# Tuning a nanobody against the HicA toxin

HicA is the toxin of a bacterial toxin-antitoxin pair, here from Pseudomonadota. The site was a patch where a helix ends and runs through a glycine-rich turn into a β-strand, flanked by neighbouring loops and residues near both ends of the chain.

Target sequence: MKSRHRKTLEAIFRTPTSAAVVFSDIEALVIHLGGQVLEREGSRVRLVLGDVQWRCHRPPSGKEAKKYQVEEAREFLQRAGVEP

Starting nanobody: EVQLVESGGGLVEAGGSLRLSCVASGLTASEYTLAWFRQVPGQEREFVSHISTDGDFTYYADSVKGRFTISRDNAKNAMYLQMNELKPDDTAVYYCAANKPSRSSSSYLLDLYFWGQGTQVTVSS

Folding the sequences together gives this model.
Amino acid sequence: MKSRHRKTLEAIFRTPTSAAVVFSDIEALVIHLGGQVLEREGSRVRLVLGDVQWRCHRPPSGKEAKKYQVEEAREFLQRAGVEP
Amino acid sequence: EVQLVESGGGLVEAGGSLRLSCVASGLTASEYTLAWFRQVPGQEREFVSHISTDGDFTYYADSVKGRFTISRDNAKNAMYLQMNELKPDDTAVYYCAANKPSRSSSSYLLDLYFWGQGTQVTVSS
Repeated sequence: MKSRHRKTLEAIFRTPTSAAVVFSDIEALVIHLGGQVLEREGSRVRLVLGDVQWRCHRPPSGKEAKKYQVEEAREFLQRAGVEP
Repeated sequence: EVQLVESGGGLVEAGGSLRLSCVASGLTASEYTLAWFRQVPGQEREFVSHISTDGDFTYYADSVKGRFTISRDNAKNAMYLQMNELKPDDTAVYYCAANKPSRSSSSYLLDLYFWGQGTQVTVSS
């Protein structure tokens, strides 16, 4: 795994939950792991890894994910068998 | 033109093993996530396994975990599925699939893949 994606993965799993994780870095990590980002109408996106899915709202370009979104991303990755 | 060609399917008794191969042309496999799906007539294609572009991450559907092993050989532009402890429920057409990691506006996941023509696996009881 490339250093950039490793850093993103570690950041997603930090406690207390980070407010500094850029949402597009989460998307890039999922794509690197072999998943997909399916863009829906408006800000809706569906991230898919294997047979596990996460539906959420993408913030404006370049913005950090909300803390609750980082927690949801962590749970999504855990369900897909991904650990830091 | 992208082509994915599966081989290695056949008839096997329950408890047996098969090894599926997929050879790609028209793409550089190391740029693609590679996956196996399977389909029983009258049902949608079911995810089986995928392997990341560099092979350092693999993922398996629960129904095959511990019995199937996906691997890739980027020098040969190839991917493999070793299927052990086969069960009658594993009977299906197995498809090799490739997707270049990206974003999509499609709402249907299966539209994101290039697909092979499939190879039949039949497991007799």

Residues are numbered sequentially along each chain, not by an antibody scheme. All structures and binding effects below were computed, not measured. Each trial made two replacements in the current lead, initially the starting nanobody, and was compared with it. Replacements always refer to the binder, and target residues are labelled as such.

## Trial 1: D56W and Y59L

In CDR2, D56 hydrogen-bonded to the backbone of target M1. Y59 lay against target G50, D51 and A80, with a hydrogen bond to D51. The pair was predicted to improve binding and became the current lead.

W56 covered target M1, H32 and L33, while L59 met target L49. Trading polar contacts for nonpolar ones probably suited this largely hydrophobic patch, though neither replacement was tested alone.

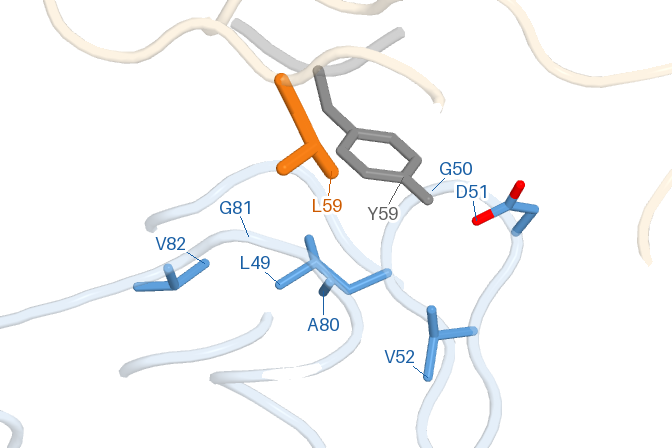
Y59L beside target L49, G50, D51 and A80, with the old side chain gray, the new one orange and target residues blue. These views use one predicted model apiece and draw its polar contacts as dashes; the description keeps to bonds found in a majority of the models.

## Trial 2: S104D and L112F

In CDR3, S104 made backbone-to-backbone hydrogen bonds with target V37 and E39, and L112 rested on target Q36. The predicted effect was negative.

D104 lost both bonds, and F112 only grazed target Q36. A carboxylate near target E39 may have disturbed the backbone pairing, or the rigid ring may have fitted poorly.

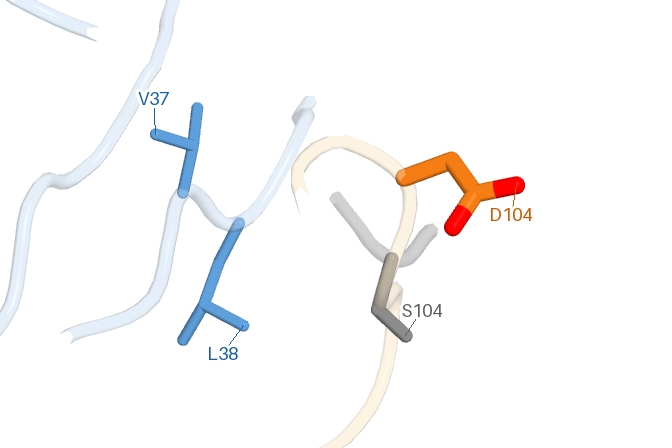
S104D with target V37 and L38.

## Trial 3: T53S and R103V

T53 in CDR2 had no lasting target contact. R103 in CDR3 formed a salt bridge with target E27 and touched I31 and V37, but also sat near the target's positively charged R58. This variant was superior by the score, and both replacements were carried forward.

S53 still made no steady contact, while V103 lay against target V37 and E39. Valine favors extended backbones and removed the like-charge pairing, which may have outweighed the lost salt bridge.

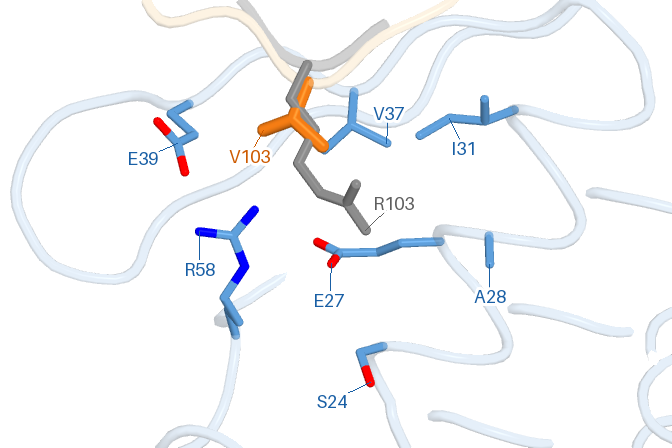
R103V among target E27, I31, V37, E39 and R58.

## Trial 4: T33S and W56Y

T33 in CDR1 sat against target G34. W56 covered target M1, H32 and L33 and hydrogen-bonded to H32. The predicted effect was strongly negative.

No reliable binding pose emerged, so contacts could not explain the result. Both replacements removed nonpolar surface, which is one possible cause.

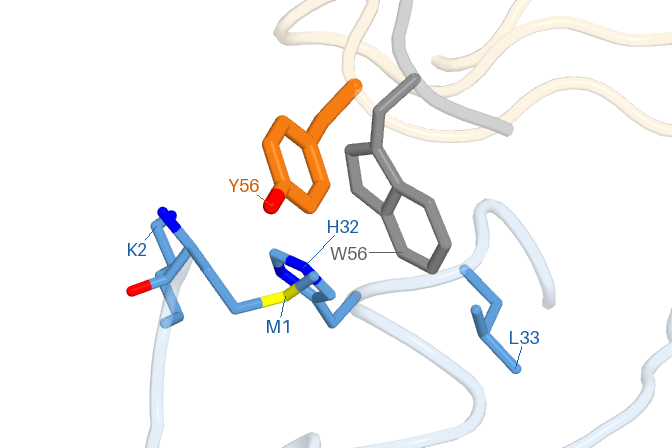
W56Y with target M1, H32 and L33.

## Trial 5: H50K and S105Y

H50 in CDR2 hydrogen-bonded to the backbone of target L33 and touched G34, whereas S105 in CDR3 only brushed target E39. These replacements were predicted to impair binding severely.

The complex again could not be modelled with confidence. A charge beside the target's turn or a bulky ring in CDR3 might have been responsible.

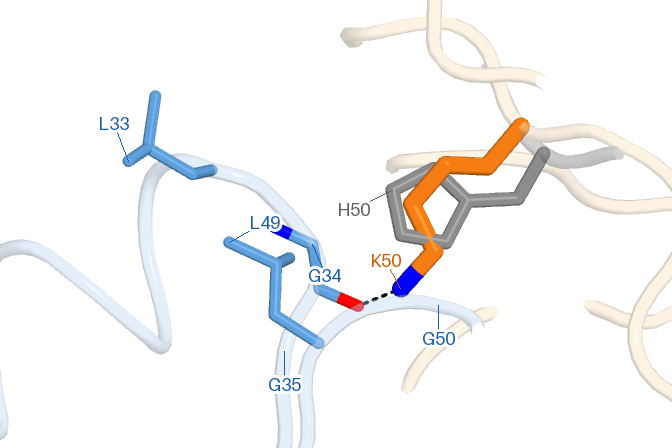
H50K near target L33, G34 and L49.

## Trial 6: T33S and H50N

T33 and H50 both touched target G34, and H50 also bonded to the backbone of target L33. The predicted effect was about neutral, and the current lead stayed.

N50 preserved that bond, suggesting that a neutral amide could stand in for histidine, while S33 made only glancing contacts. Serine being tolerated here cast suspicion on W56Y in trial 4, although the partner replacements differed.

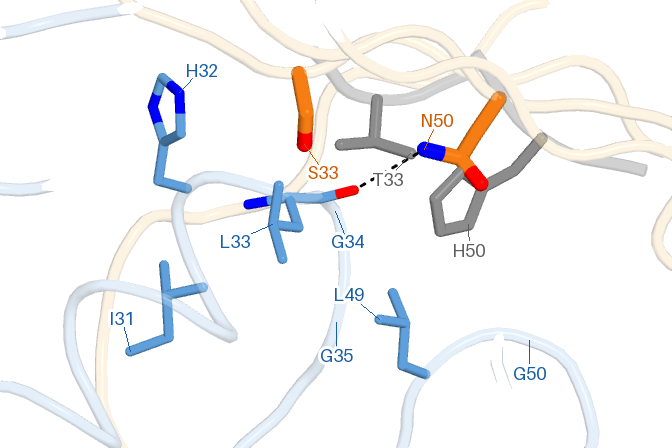
H50N and T33S around target I31, H32, L33 and G34.

## Trial 7: S102T and S104R

These CDR3 serines gripped the target strand through backbone hydrogen bonds, S102 to Q36 and V37, and S104 to V37 and E39. The variant was inferior by the score.

T102 lost steady contact, and R104 hardly reached target E39 despite their opposite charges. The lost backbone pairing was the likely cost.

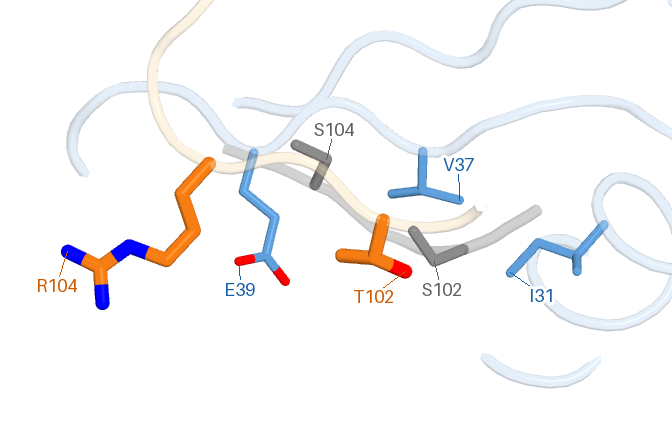
S104R and S102T near target I31, V37 and E39, with the old binder overlaid on the new pose.

## Trial 8: L59R and L109N

L59 nestled against target L49, G50 and A80, and L109 in CDR3 leaned on target Q36. The pair had a large negative predicted effect.

R59 formed a salt bridge with target D51 and still touched A80, but left L49. N109 had no steady contact. One new ion pair apparently could not repay the loss of packing from two leucines.

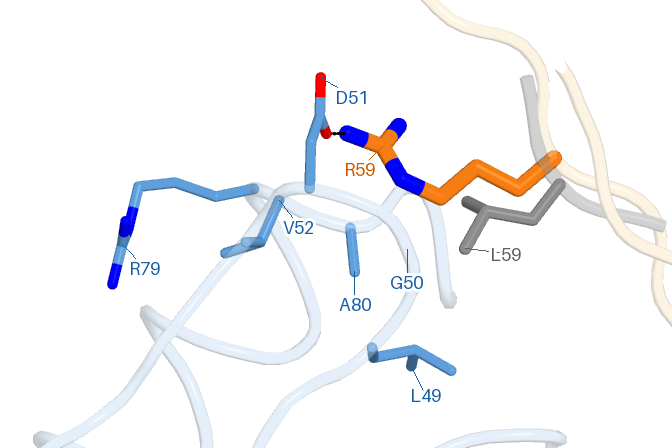
L59R beside target L49, G50, D51 and A80.

## Trial 9: S52A and S102I

S52 in CDR2 skimmed target H32 and L33, while the backbone of S102 bonded to target Q36 and V37. The changes were predicted to impair binding greatly.

A52 made no lasting contact, and I102 touched target I31 instead of pairing with the strand. Threonine had also lost those bonds, suggesting that position 102 had little room for a β-branched side chain.

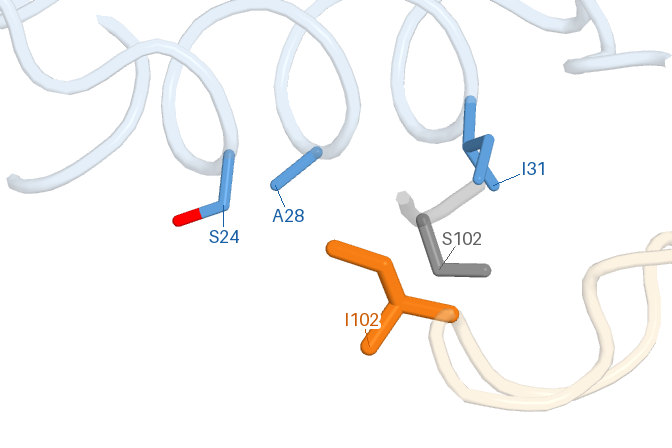
S102I near target S24, A28 and I31, with the old binder overlaid on the new pose.

## Trial 10: S105F and S107M

In CDR3, S105 was in faint contact with target E39, and S107 with target R46. By the score, the variant was inferior.

F105 packed against target L38 and M107 against target R40. Elsewhere, however, binder L59 lost target G50 and A80, and binder P101 lost target I31. Extra bulk in the loop may have pulled the binder off its other contacts.

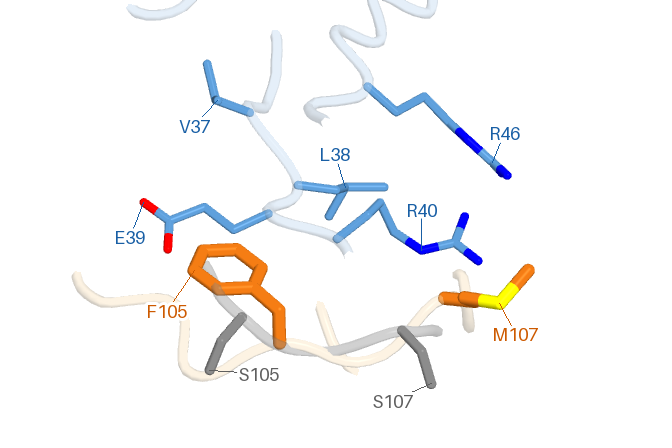
S105F and S107M with target L38, E39, R40 and R46.

## Trial 11: S105D and S106M

S105 lightly touched target E39, and its neighbour S106 lightly touched target L38. The predicted effect was negative.

D105 gained salt bridges to target R40 and R46 and a backbone bond to E39, while M106 found no steady partner. The pose shifted, taking the binder's framework F47 off target G50 and D51, and its L59 off target L49. Those losses probably outweighed the local gains.

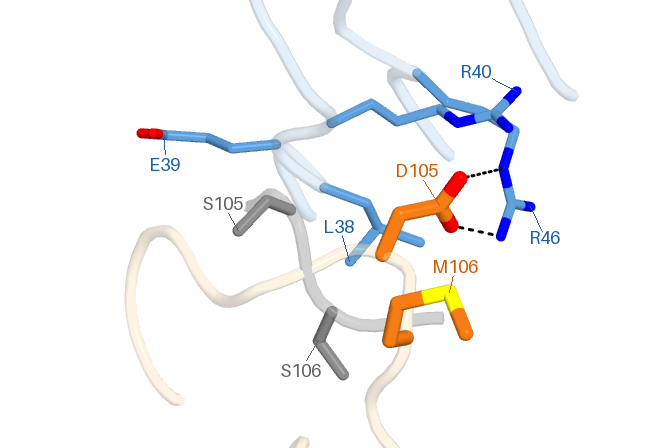
S105D and S106M near target L38, E39, R40 and R46, with the old binder overlaid on the new pose.

## Trial 12: S52G and S104K

S52 lay at the fringe of target H32 and L33, and S104 paired with the backbone of target V37 and E39. This design was far inferior by the score.

G52 had no steady contact, and K104 merely grazed target E39. A third charged residue at 104 had now coincided with lost strand pairing, though glycine may also have loosened CDR2.

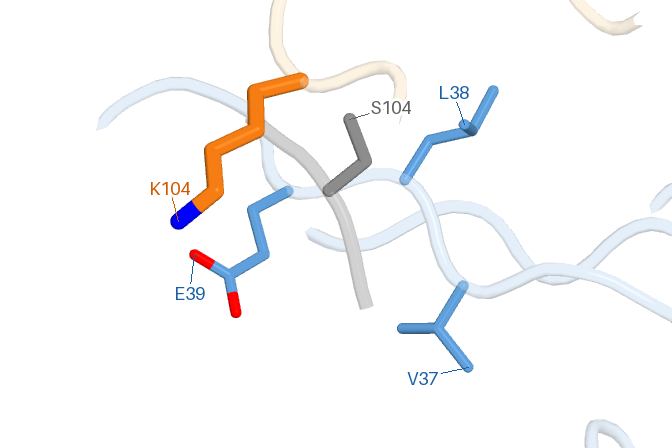
S104K beside target V37, L38 and E39.

## Trial 13: S105G and L112M

S105 just reached target E39, and L112 lay on target Q36. The pair was predicted to impair binding.

G105 gained a backbone bond to target E39. M112 touched target Q36 and L38 and bonded to Q36 through its backbone. Yet binder L59 left target G50 and A80, and binder P101 left target G34, so CDR3 may again have gained at the expense of the overall fit.

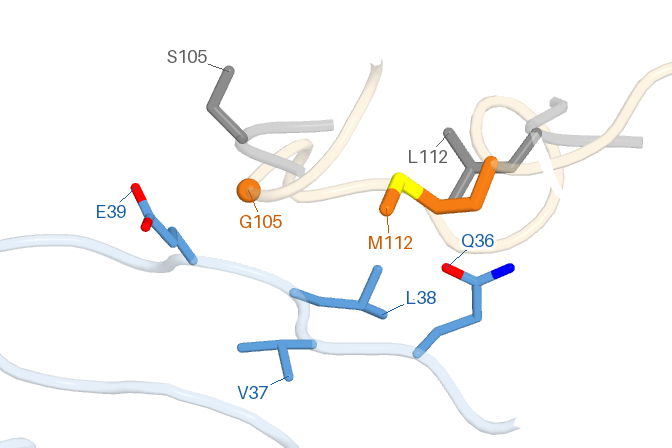
L112M and S105G along target Q36, V37, L38 and E39.

## Trial 14: T33N and L59I

T33 touched target G34, and L59 spanned target L49, G50 and A80. A strongly negative effect was predicted.

N33 kept its contact and added a hydrogen bond to the backbone of target I31. I59 no longer reached target A80, while binder P101 lost target I31 and G34. Isoleucine's different branching could have mattered, as could asparagine crowding the target's turn.

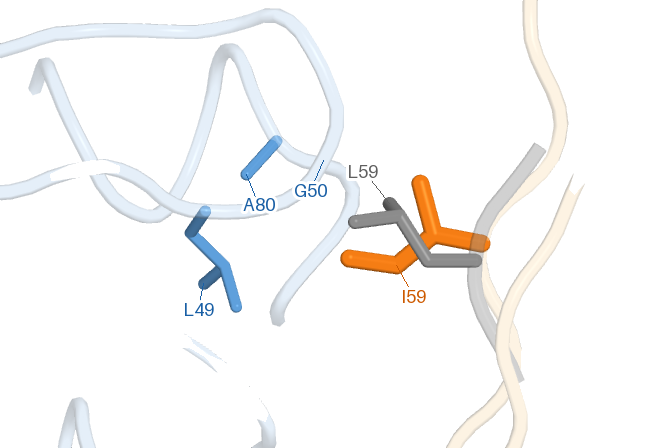
L59I with target L49, G50 and A80.

## Trial 15: N99L and S104T

N99 in CDR3 had only marginal contact with target Q36, and S104 held its backbone bonds to target V37 and E39. The pair was predicted to improve binding greatly and became the current lead.

L99 packed against target Q36, and T104 kept both bonds. Binder T33 gained a hydrogen bond to the backbone of target G34, and binder S105 gained one to target E39. Leucine plausibly covered the glutamine's methylene groups, while small, uncharged threonine favored a strand conformation. Their shares could not be separated.

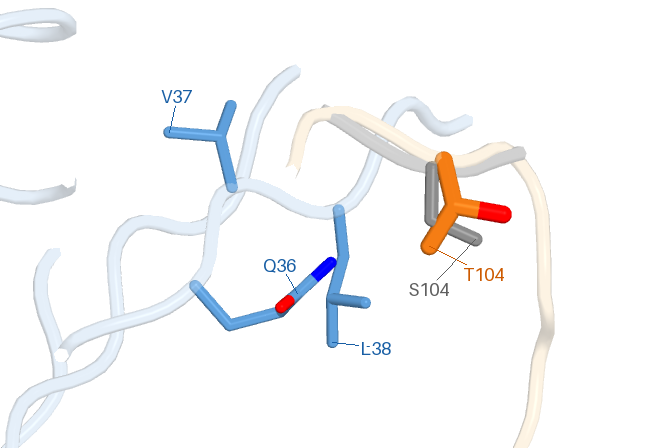
S104T beside target Q36, V37 and L38.

## Trial 16: P101L and S107Q

P101 in CDR3 sat against target I31 and G34, and the backbone of S107 now bonded to target R40. The variant proved much inferior by the score.

L101 retained only target I31, and Q107 lost the bond. Binder T33 and F47 also lost interactions. Proline's rigidity may have been holding CDR3 in shape.

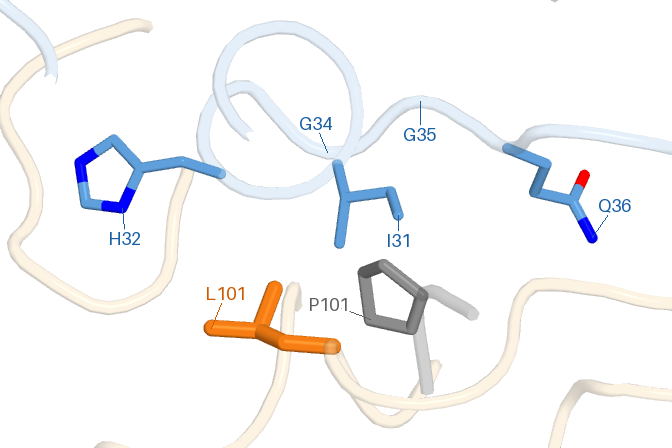
P101L near target I31, G34 and Q36.

## Trial 17: T104D and L112I

T104 paired with the backbone of target V37 and E39, and L112 rested on target Q36. Together, the replacements were predicted to impair binding sharply.

The pose moved, D104 lost steady contact, and I112 only skimmed target Q36, L38 and V48. As in trial 2, aspartate probably disrupted the strand pairing, but both trials also replaced L112.

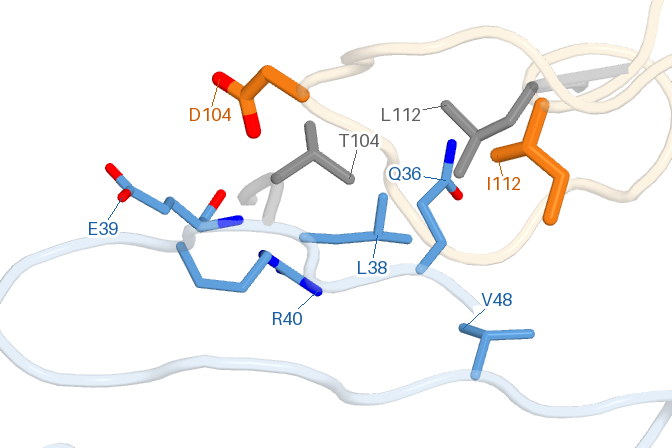
T104D and L112I near target Q36, L38, E39 and V48, with the old binder overlaid on the new pose.

## Trial 18: T33P and L99N

T33 touched target G34 and hydrogen-bonded to its backbone, while L99 covered target Q36. The predicted effect was large and negative.

P33 lay against target H32 and G34 but could not donate a hydrogen bond. N99 bonded to the backbone of target G34 and G35 instead of covering Q36. This fitted a useful role for leucine at 99, although proline alone might have explained the drop.

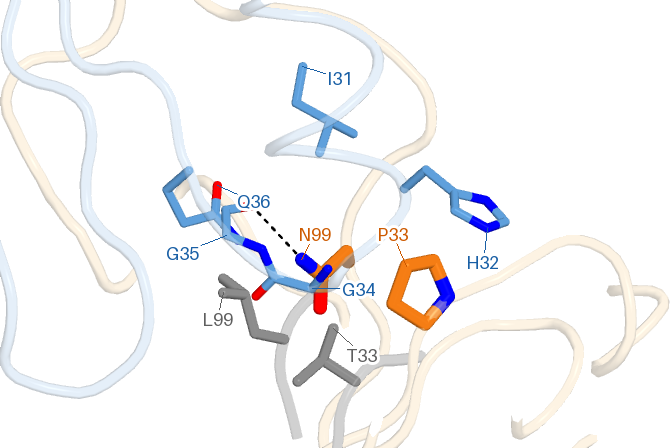
L99N and T33P around target H32, G34, G35 and Q36.

## The best design

The best design came from trial 15 and carried T53S, D56W, Y59L, N99L, R103V and S104T. It was far superior to the start by the score, with a confidently predicted interface.

Final nanobody: EVQLVESGGGLVEAGGSLRLSCVASGLTASEYTLAWFRQVPGQEREFVSHISSDGWFTLYADSVKGRFTISRDNAKNAMYLQMNELKPDDTAVYYCAALKPSVTSSSYLLDLYFWGQGTQVTVSS

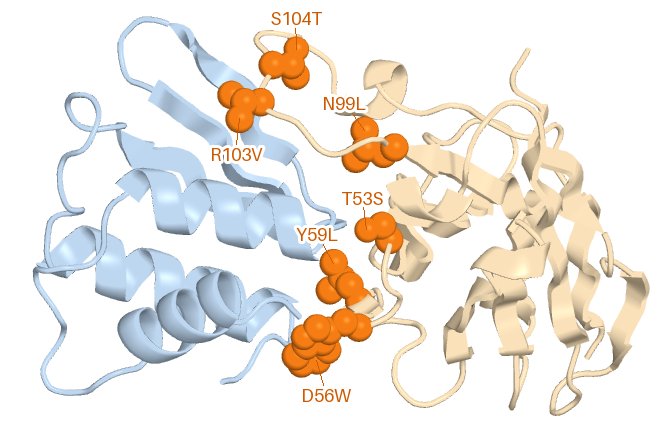
The whole final complex, with the target pale blue, the binder pale orange and side chains that differ from the start as orange spheres.

## What this target wants from a binder

Because replacements came in pairs, preferences at single positions remain inferences. Above all, the predictions favored a CDR3 that paired its backbone with the target strand from Q36 to R40. That meant serine at 102, valine at 103, threonine or serine at 104, and serines at 105 to 107. Binder P101 sat against target I31 and G34, and leucines at 99, 109 and 112 surrounded target Q36.

Beside the strand, the predictions favored hydrophobic cover: binder W56 on target M1, F57 on target L33 and V82, L59 on target L49 and A80, and F47 on target G50 and D51. The target's L33–G34 backbone suited compact hydrogen-bond donors, namely binder T33 and H50, with serine and asparagine tolerated together in their place.

The predictions argued against charge at 104, β-branching at 102, bulk at 105 to 107, and replacing P101 or the contacting leucines. New salt bridges did not rescue designs that lost packing elsewhere, so the modelled priority was to keep the strand pairing and the hydrophobic contacts seated at the same time.